Mutating an antibody Fv against a putative pre-16S rRNA nuclease

Target, a putative pre-16S rRNA nuclease from the Terrabacteria group (possibly one domain of it): MRILGIDYGNKRVGIAVSDALGWTAQPLTTLKQQGHQKLLAEIKEYIEKYQVEKIVVGMPYSMDGSRGKRAEITQAFINFLENNLAIPVEIQDERLTTSQAENILLEADLSRKDRKDVIDKVAAALILQSYLDLNN

Starting Fv, with heavy chain (HC) and light chain (LC) each numbered sequentially: VH: QVQLKESGPGLVQPSQTLSLTCTVSGFWNTFTILNWVRQATGRGLEWMGGVRYSGKVAYNSALKSRLTITRDTSKSQVFLKMHSLQSEDTATYYCARISYLYADLPGSIDAWGQGTTVTVSS VL: DIQMTQSPASLSASLGETVTIECRASEDISNYLAWYQQKPGKSPQLLIYNANKLVTGVPSRFSGSGSGTQYSLKINSLQSEDVASYFCQHAPVQSLTFGGGTKLELK

Predicted complex (target, then binder):
């Protein structure tokens, strides 16, 4: 069972995919944020290519109330996916994923430019890996 | 730069429980699996099991009934407990790392500890 | 469970020779295969992952090839420091399986 992980951002959308056994998540690509319809078309291509059976979207919960707007924007995207896809869409808490992605990329000794180019898909992989560890 | 160091008793008696510790220097993270692999003198390598950063564990089915692997991320340590030791459990025990962030599907061990030799006296 | 059969179990060769070590899987493993070198008294070290990808710092005289159920490790122009045991491994995340090993010695 392959699962697709999504880090839904304002400018970029990170995509990750699981292995066929649902044990590991790996970064797949980073997409430009160009609206729900265009993103849906791109996501449908990955669903078909990898025979994805489930989508997991990171939810940016906030403890101080200043982050509620991102969560509402993300929920609207999730609702859009649910209305336009036949496979389940589930939510994963993402509050630690960006700082973890930065630390992991620093350990890999990537340049600042290379880190910027990949951080969103690594964050998507962290979201998906957290989901897999909790549910498999 | 990643270093793995095994520690534990060198000699144990049959039927006793083996307890080993692997201490990891450097970062370990969500994309890291720490494994125990053993090797009897002059023989092949046997995977025993592995633990993810989350604490989720996979075991070799042949050893599962007497084997427990745990971890403490705050101390960067992974533990092995194996019950009902027999002379056939005499081996060098390795701590071994899988890192899969940038590899096509994982499973390759990219770092090994020096190993600790355990003798089960007959 | 997947079984890995490695041959030969031991091998003697002269400096400068080309040697090949074989690894056969009981089913198609789709290039999820690694090769390790273990020098006498030392821990194993990864040489090759994904069947044919050389780890940074490993000499280019080492190469991996194969697909499906048949894989090979090749050492061109054998050097004295290549005296070691070599292991193949089916490398999924779970249920790691090693070949029986090949002990390489100089004539």
């Amino acid at each position: 069972m392959r699962i697709l992980g999504i880090d839904y951002g304002n400018k970029r959308v990170g995509i990750a995919v699981s292995d066929a056994l649902g044990w590991t998540a790996q970064p797949l690509t980073t997409l430009k944020q160009q609206g729900h319809q265009k993103l849906l078309a791109e996501i449908k291509e990955y669903i078909e290519k990898y025979q994805v059976e489930k989508i997991v979207v990171g939810m940016p919960y906030s403890m101080d109330g200043s982050r509620g707007k991102r969560a509402e924007i993300t929920q609207a995207f999730i609702n859009f996916l649910e209305n336009n896809l036949a496979i389940p869409v589930e939510i994963q808490d993402e509050r630690l994923t960006t700082s973890q992605a930065e630390n992991i990329l620093l350990e890999a000794d990537l340049s600042r430019k290379d880190r910027k180019d990949v951080i969103d898909k690594v964050a998507a992989a962290l979201i998906l890996q957290s989901y897999l560890d909790l549910n498999n | 730069q990643v270093q793995l160091k095994e520690s534990g008793p060198g000699l144990v008696q049959p039927s006793q429980t083996l307890s080993l510790t692997c201490t990891v220097s450097g970062f370990w993270n969500t994309f890291t699996i720490l494994n125990w692999v053993r090797q009897a003198t002059g023989r092949g390598l046997e995977w025993m099991g592995g633990v993810r950063y989350s604490g989720k564990v996979a075991y070799n089915s042949a050893l599962k009934s007497r084997l427990t692997i745990t971890r403490d991320t705050s101390k960067s340590q992974v533990f092995l407990k194996m019950h009902s030791l027999q002379s056939e459990d005499t081996a060098t025990y390795y701590c071994a790392r899988i890192s899969y962030l940038y590899a096509d599907l994982p499973g390759s061990i990219d770092a090994w500890g020096q190993g600790t030799t355990v003798t089960v006296s007959s | 469970d997947i079984q890995m059969t490695q041959s030969p179990a031991s091998l003697s060769a002269s400096l400068g020779e080309t040697v090949t070590i074989e690894c056969r899987a009981s089913e198609d493993i789709s290039n999820y295969l690694a090769w390790y070198q273990q020098k006498p008294g030392k821990s194993p070290q990864l040489l090759i992952y994904n069947a044919n990808k050389l780890v940074t710092g490993v000499p280019s005289r080492f190469s991996g090839s194969g697909s499906g159920t048949q894989y090979s490790l090749k050492i061109n122009s054998l050097q004295s420091e290549d005296v070691a045991s070599y292991f193949c491994q089916h490398a999924p995340v779970q249920s790691l399986t090693f070949g029986g090993g090949t002990k390489l010695e100089l004539k």

Nothing was measured at the bench; all structures and effects on binding are a model's predictions.

The first variant changed HC CDR-H3 with Y100L and L105F. HC Tyr100 had packed on target Thr24 and Gln129, hydrogen bonding to Gln129 and, through its backbone, to Gln26. HC Leu105 had no consistent contact. The variant was less likely to bind, by the model, and the starting design remained the parent. No reliable pose emerged. Leucine lacks both a ring and a polar group, which may matter at this polar patch, but the bulkier HC Phe105 could also have been responsible.

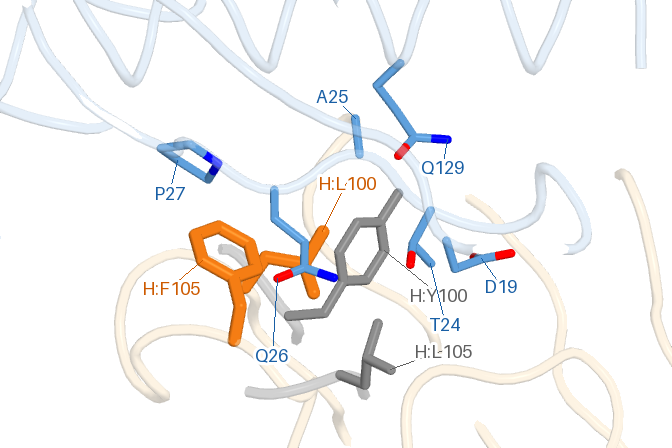
HC Y100L and L105F near target Thr24, Gln26 and Gln129, with old side chains gray, new ones orange and target residues blue. These views use one predicted model apiece and draw its polar contacts as dashes; the description keeps to bonds found in a majority of the models.

HC K56R was paired with HC Y100H, again replacing the tyrosine on target Thr24 and Gln129. HC Lys56, in CDR-H2, had lain against target Asp133 and Asn136 and hydrogen bonded to the Asn136 backbone. The modelled interface improved, and this variant became the parent. HC Arg56 kept the lysine's contacts and added packing on target Trp23 and a hydrogen bond to the Leu132 backbone. HC His100 retained target Thr24 and Gln26 but released Gln129. Arginine's flat guanidinium can lie against aromatic rings while donating hydrogen bonds, a plausible source of the gain, though neither mutation was tested alone.

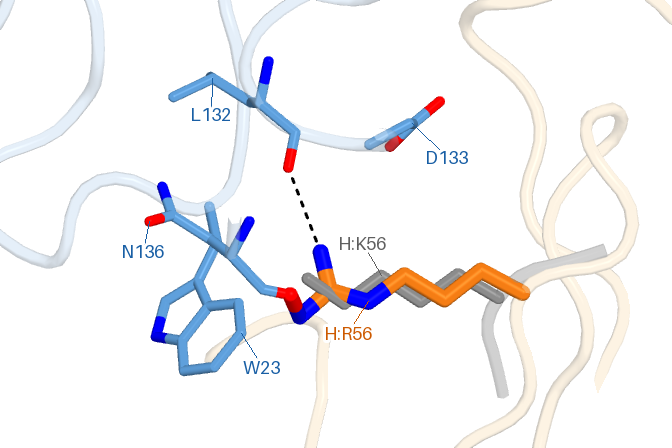
HC K56R beside target Trp23, Leu132, Asp133 and Asn136.

Next came HC N29L and LC Q94E. In the parent, HC Asn29 of CDR-H1 rested on target Ile104, and LC Gln94 of CDR-L3 on target Trp23. The pair was predicted to destabilize the complex severely and was dropped. The model could not place this Fv with confidence. Glutamate may have been unwelcome near the indole and the acidic target Asp19, or the asparagine may have helped shape its loop.

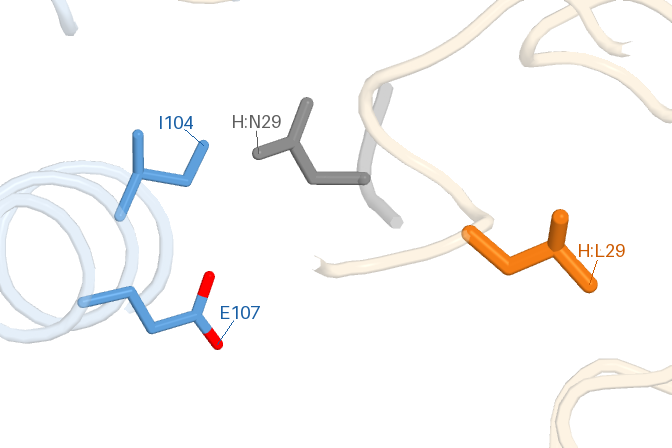
HC N29L near target Ile104 and Glu107, with the variant laid onto the parent's pose.

HC L101F and LC P92T replaced a CDR-H3 leucine that packed on target Pro27 and a CDR-L3 proline that only grazed target Leu21. By the model, this variant was much less likely to bind, so the parent stood. There was no dependable pose to inspect. A rigid phenyl ring may have fitted the leucine's site poorly, and removing a proline can loosen a loop even when it contributes little contact.

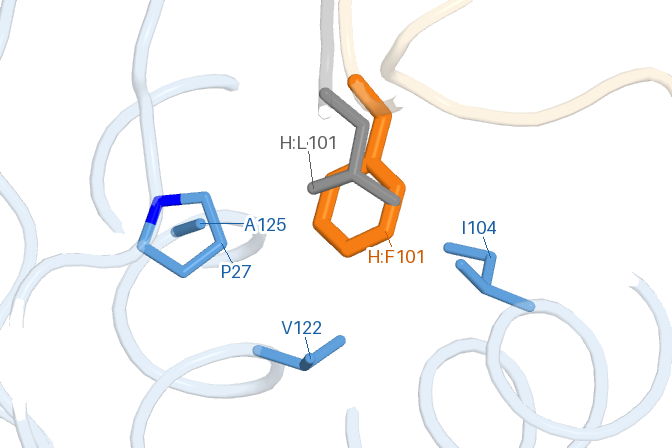
HC L101F with target Pro27, Ile104, Val122 and Ala125.

HC R52Y was combined with HC P106H. HC Arg52 had formed a salt bridge with target Asp133 and a hydrogen bond to Gln129, while HC Pro106 packed on target Thr24. The modelled interface deteriorated sharply, and neither mutation was kept. HC Tyr52 lay on target Trp23 and Thr24, and HC His106 packed and hydrogen bonded with target Gln26. HC Leu101 shifted from target Pro27 to Ile104, and LC Gln94 picked up target Leu21. The new rings found partners but may have pushed the loops into a poorer fit.

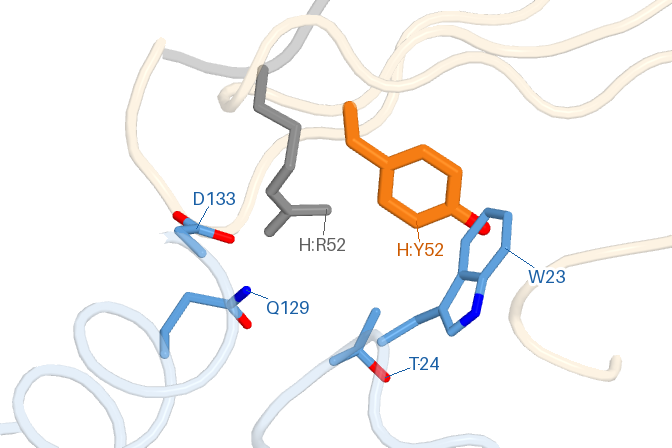
HC R52Y among target Trp23, Thr24, Gln129 and Asp133.

Another variant exchanged the same arginine, the partner of target Gln129 and Asp133, through HC R52L, and shortened the glutamine on target Trp23 through LC Q94N. These mutations were predicted to stabilize the complex and were both carried forward. HC Leu52 and LC Asn94 each packed on target Trp23. HC Phe31 gained target Val122, while HC Leu101 lost Pro27. The salt bridge was thus dispensable in this combination, so its loss alone was unlikely to explain the tyrosine result. A compact hydrophobic side chain may suit the tryptophan better.

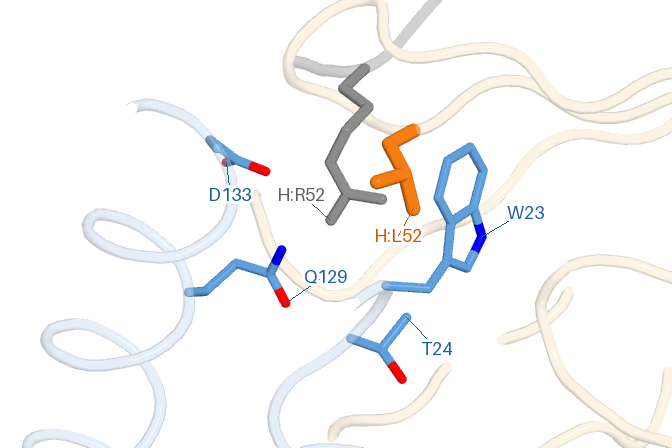
HC R52L with target Trp23, Thr24, Gln129 and Asp133.

HC F27Y and F31Y each added a hydroxyl to a CDR-H1 ring. HC Phe27 had touched target Glu107 and Ala108, and HC Phe31 sat among target Ile104, Val122, Ala125 and Leu126. The variant was far less likely to bind, by the model, and was set aside. Its pose was uncertain. A hydroxyl buried among aliphatic side chains would lose water without gaining a partner, which made position 31 the likelier, though unproven, cause.

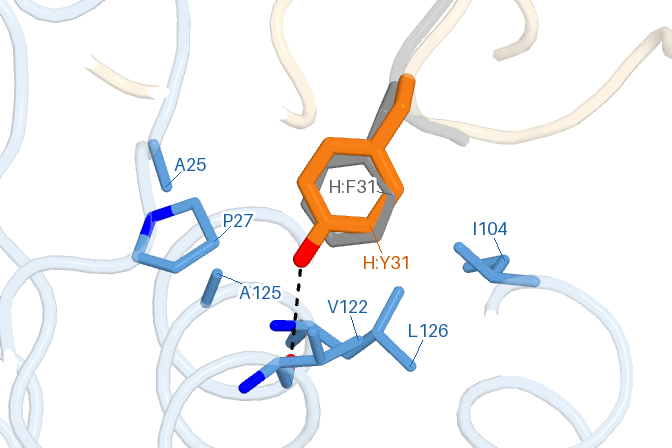
HC F31Y facing target Ile104, Val122, Ala125 and Leu126.

HC L52Y and L101M replaced leucines that lay on target Trp23 and on target Ile104 and Val122, respectively. A large deterioration of the modelled interface followed, leaving the parent unchanged. HC Tyr52 reached target Thr24 as well as Trp23, HC Met101 added target Ala108, and HC Asn29 hydrogen bonded to target Glu107. However, HC Phe27 left target Ala108, HC Ser54 lost its hydrogen bond to target Asp133, and HC Arg56 lost one to the target Gly22 backbone. Tyrosine at 52 had now fared badly with different partner mutations, suggesting that its bulk disturbed CDR-H2.

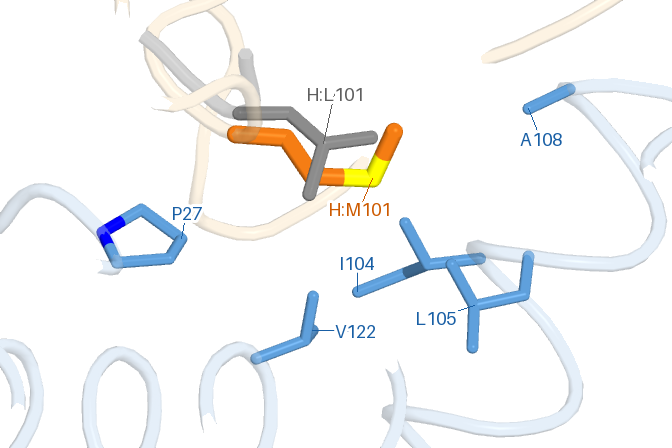
HC L101M near target Ile104, Ala108 and Val122.

HC P106V and LC N94M altered a proline that scarcely reached target Gln26 and the asparagine on target Trp23. The model rated this variant more likely to bind, and it became the parent. HC Val106 packed on target Gln26, LC Met94 stayed on Trp23, and HC Phe31 extended to target Pro27. Methionine's flexible, polarizable side chain suits an indole face, and valine may have filled space beside the target strand. Their separate contributions were unresolved.

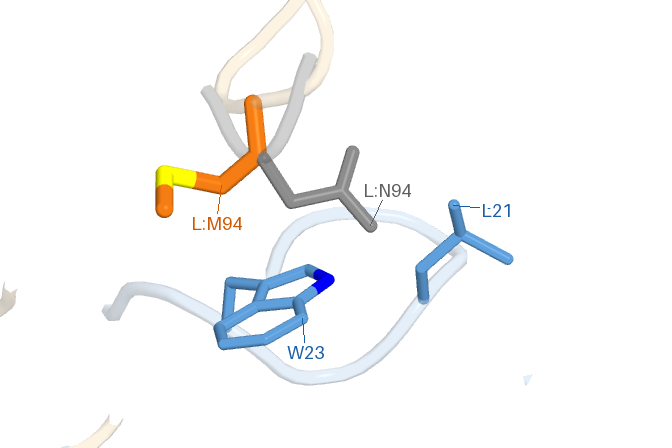
LC N94M beside target Leu21 and Trp23.

HC L52N was tried with the reversion HC H100Y. HC Leu52 had covered target Trp23, while HC His100 packed on target Thr24 and hydrogen bonded to the Ala25 backbone. The combination was predicted to destabilize the complex and was not retained. HC Asn52 hydrogen bonded to target Asp133 but left Trp23. HC Tyr100 packed on target Thr24 and Ala25 and traded the backbone hydrogen bond for one to Gln129, and HC Phe31 lost target Pro27. The new polar contacts apparently did not repay what was given up.

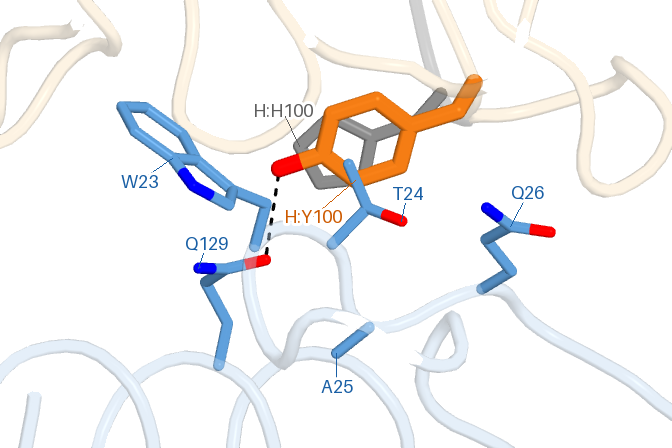
HC H100Y with target Thr24, Ala25, Gln26 and Gln129.

HC R56E and V57A changed neighbours in CDR-H2. HC Arg56 had packed on target Trp23 and Asn136 and hydrogen bonded to the Gly22 backbone; HC Val57 merely brushed Trp23. The modelled interface deteriorated greatly, and the parent was kept. HC Glu56 preserved the packing and hydrogen bonded to target Asn136 instead of Gly22, while HC Ala57 remained marginal. HC Ser54 lost its hydrogen bond to target Asp133, and HC Phe31 lost target Pro27. A carboxylate cannot donate to a backbone carbonyl and may have been repelled by Asp133.

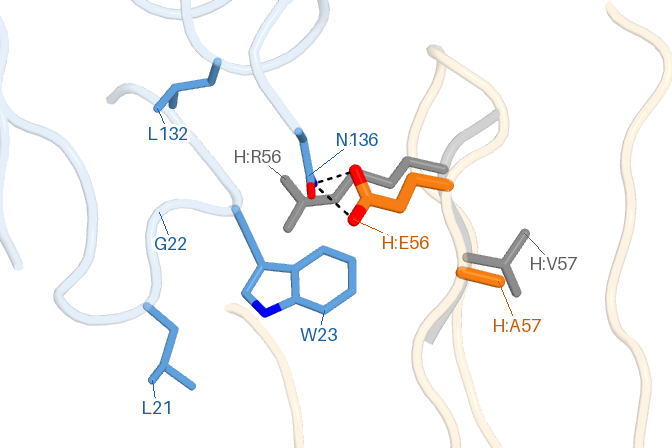
HC R56E and V57A near target Gly22, Trp23 and Asn136.

HC S54F and V57L enlarged the serine that packed and hydrogen bonded with target Asp133 and the valine at the edge of target Trp23. This Fv was much less likely to bind, by the model, and was discarded. No trustworthy pose was found. Phenylalanine would remove the hydrogen bond and press a large nonpolar ring toward a carboxylate, although the leucine may also have contributed.

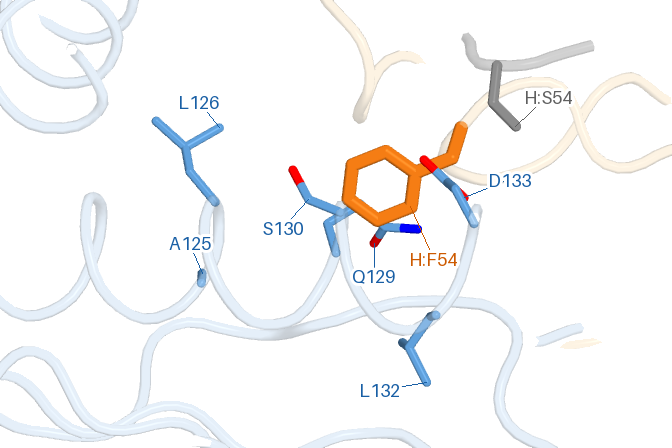
HC S54F near target Gln129, Leu132 and Asp133, with the variant superimposed on the parent's pose.

HC R56V removed the arginine spanning target Gly22, Trp23 and Asn136, while LC V93R replaced a valine packed on target Asp19 and Thr24. Strong destabilization of the complex was predicted, and the parent stayed. The model settled on no clear pose. Valine at HC 56 lacks arginine's reach and donor groups, and arginine at LC 93 may have been too large despite the nearby aspartate.

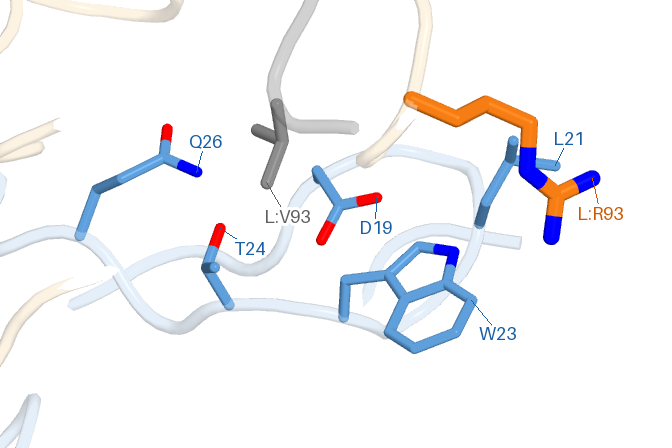
LC V93R near target Asp19, Trp23 and Thr24, with the variant overlaid on the parent's pose.

HC N29Y and R56H put rings in place of the asparagine on target Ile104 and the arginine at target Gly22, Trp23 and Asn136. The modelled interface deteriorated markedly, so both were dropped. HC Tyr29 still touched target Ile104, and HC His56 still packed on Trp23 and Asn136, but the Gly22 hydrogen bond and the contact of HC Phe31 with target Pro27 were gone. Histidine, shorter and mostly neutral, may have been a poor substitute for a long cation, though these modest contact changes hardly explained so large an effect.

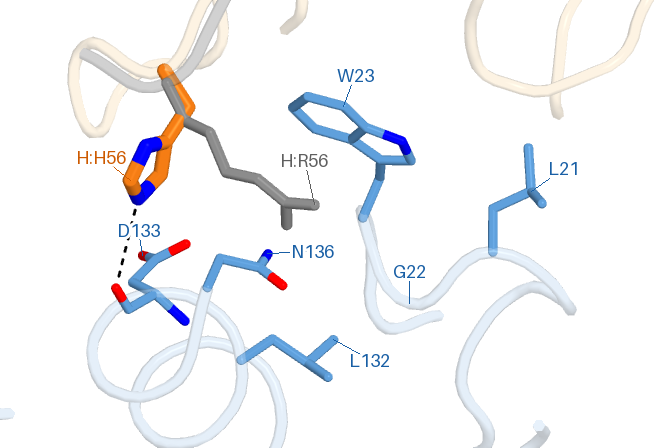
HC R56H with target Gly22, Trp23 and Asn136.

HC F27L and F31I made both CDR-H1 phenylalanines aliphatic. HC Phe27 had rested on target Glu107, and HC Phe31 on target Pro27, Ile104, Val122, Ala125 and Leu126. By the model, binding became far less likely, and the variant was rejected. HC Leu27 kept target Glu107, but HC Ile31 held only Ile104. HC Thr30 lost target Leu126 and Gln129, and HC Ser54 lost its hydrogen bond to target Asp133. Isoleucine probably could not span the hydrophobic patch, letting neighbouring contacts slip.

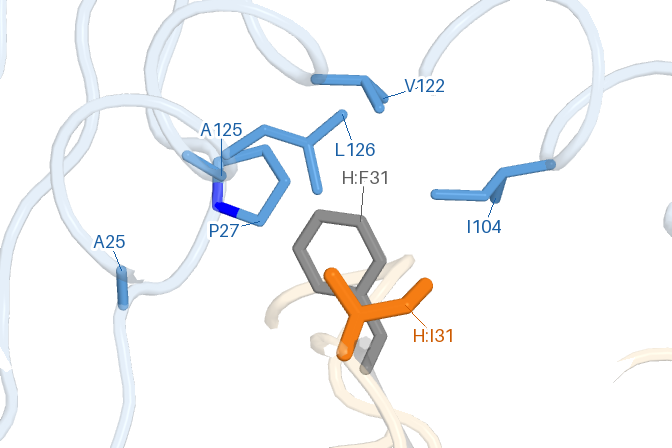
HC F31I facing target Pro27, Ile104, Val122, Ala125 and Leu126.

HC N29A and V57M changed the asparagine on target Ile104 and the valine that skimmed target Trp23. The pair was predicted to destabilize the complex heavily and was not adopted. No confident placement resulted, and the sparse parent contacts offered little explanation. Every variant altering either position had fared badly, perhaps because these residues support their loops, but each had carried another mutation.

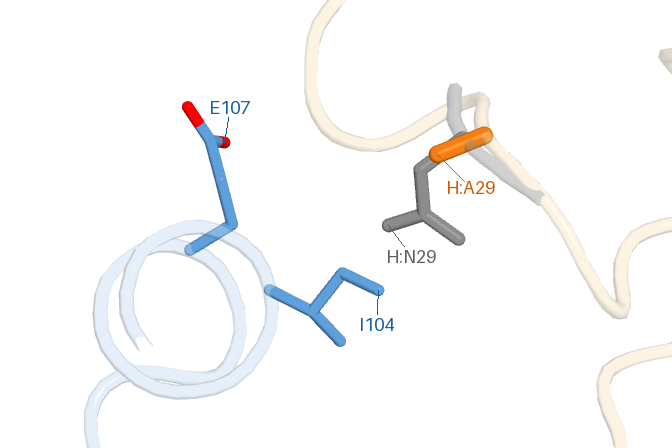
HC N29A near target Ile104 and Glu107.

The best design was the parent formed by HC P106V and LC N94M. Relative to the start, it carried HC R52L, K56R, Y100H and P106V and LC Q94M. It was far more likely to bind, by the model, and its interface was confidently predicted.

Final Fv: VH: QVQLKESGPGLVQPSQTLSLTCTVSGFWNTFTILNWVRQATGRGLEWMGGVLYSGRVAYNSALKSRLTITRDTSKSQVFLKMHSLQSEDTATYYCARISHLYADLVGSIDAWGQGTTVTVSS VL: DIQMTQSPASLSASLGETVTIECRASEDISNYLAWYQQKPGKSPQLLIYNANKLVTGVPSRFSGSGSGTQYSLKINSLQSEDVASYFCQHAPVMSLTFGGGTKLELK

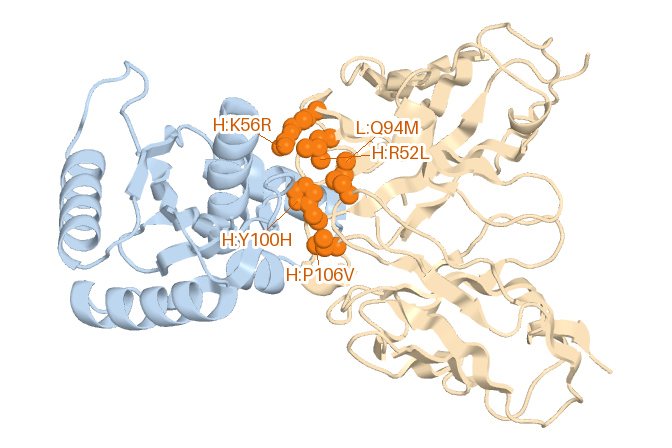
The whole final complex, with the target pale blue, the Fv pale orange and side chains that differ from the start as orange spheres.

The predictions favored a binder that covers two hydrophobic features of this target, with the caveat that mutations were only tested in pairs. One was the patch of target Pro27, Ile104, Val122, Ala125 and Leu126, served by phenylalanine at HC 31 and leucine at HC 101, with HC Phe27, Asn29 and Thr30 along its rim. The other was target Trp23, best surrounded by leucine at HC 52, alanine at HC 58, methionine at LC 94 and arginine at HC 56, which also reached the target Gly22 backbone. Elsewhere the model preferred a small hydrogen-bonding serine at HC 54 for target Asp133, histidine at HC 100 for target Thr24 and the Ala25 backbone, and valines at HC 106 and LC 93 for target Gln26 and for Asp19 and Thr24, respectively.

The predictions argued against tyrosine at HC 52, bulk at HC 54 or LC 93, glutamate at HC 56 or LC 94, shorter side chains at HC 56, and replacing the CDR-H1 phenylalanines or HC Leu101. They also favored leaving HC Asn29, HC Val57 and LC Pro92 alone, however little those residues touched the target.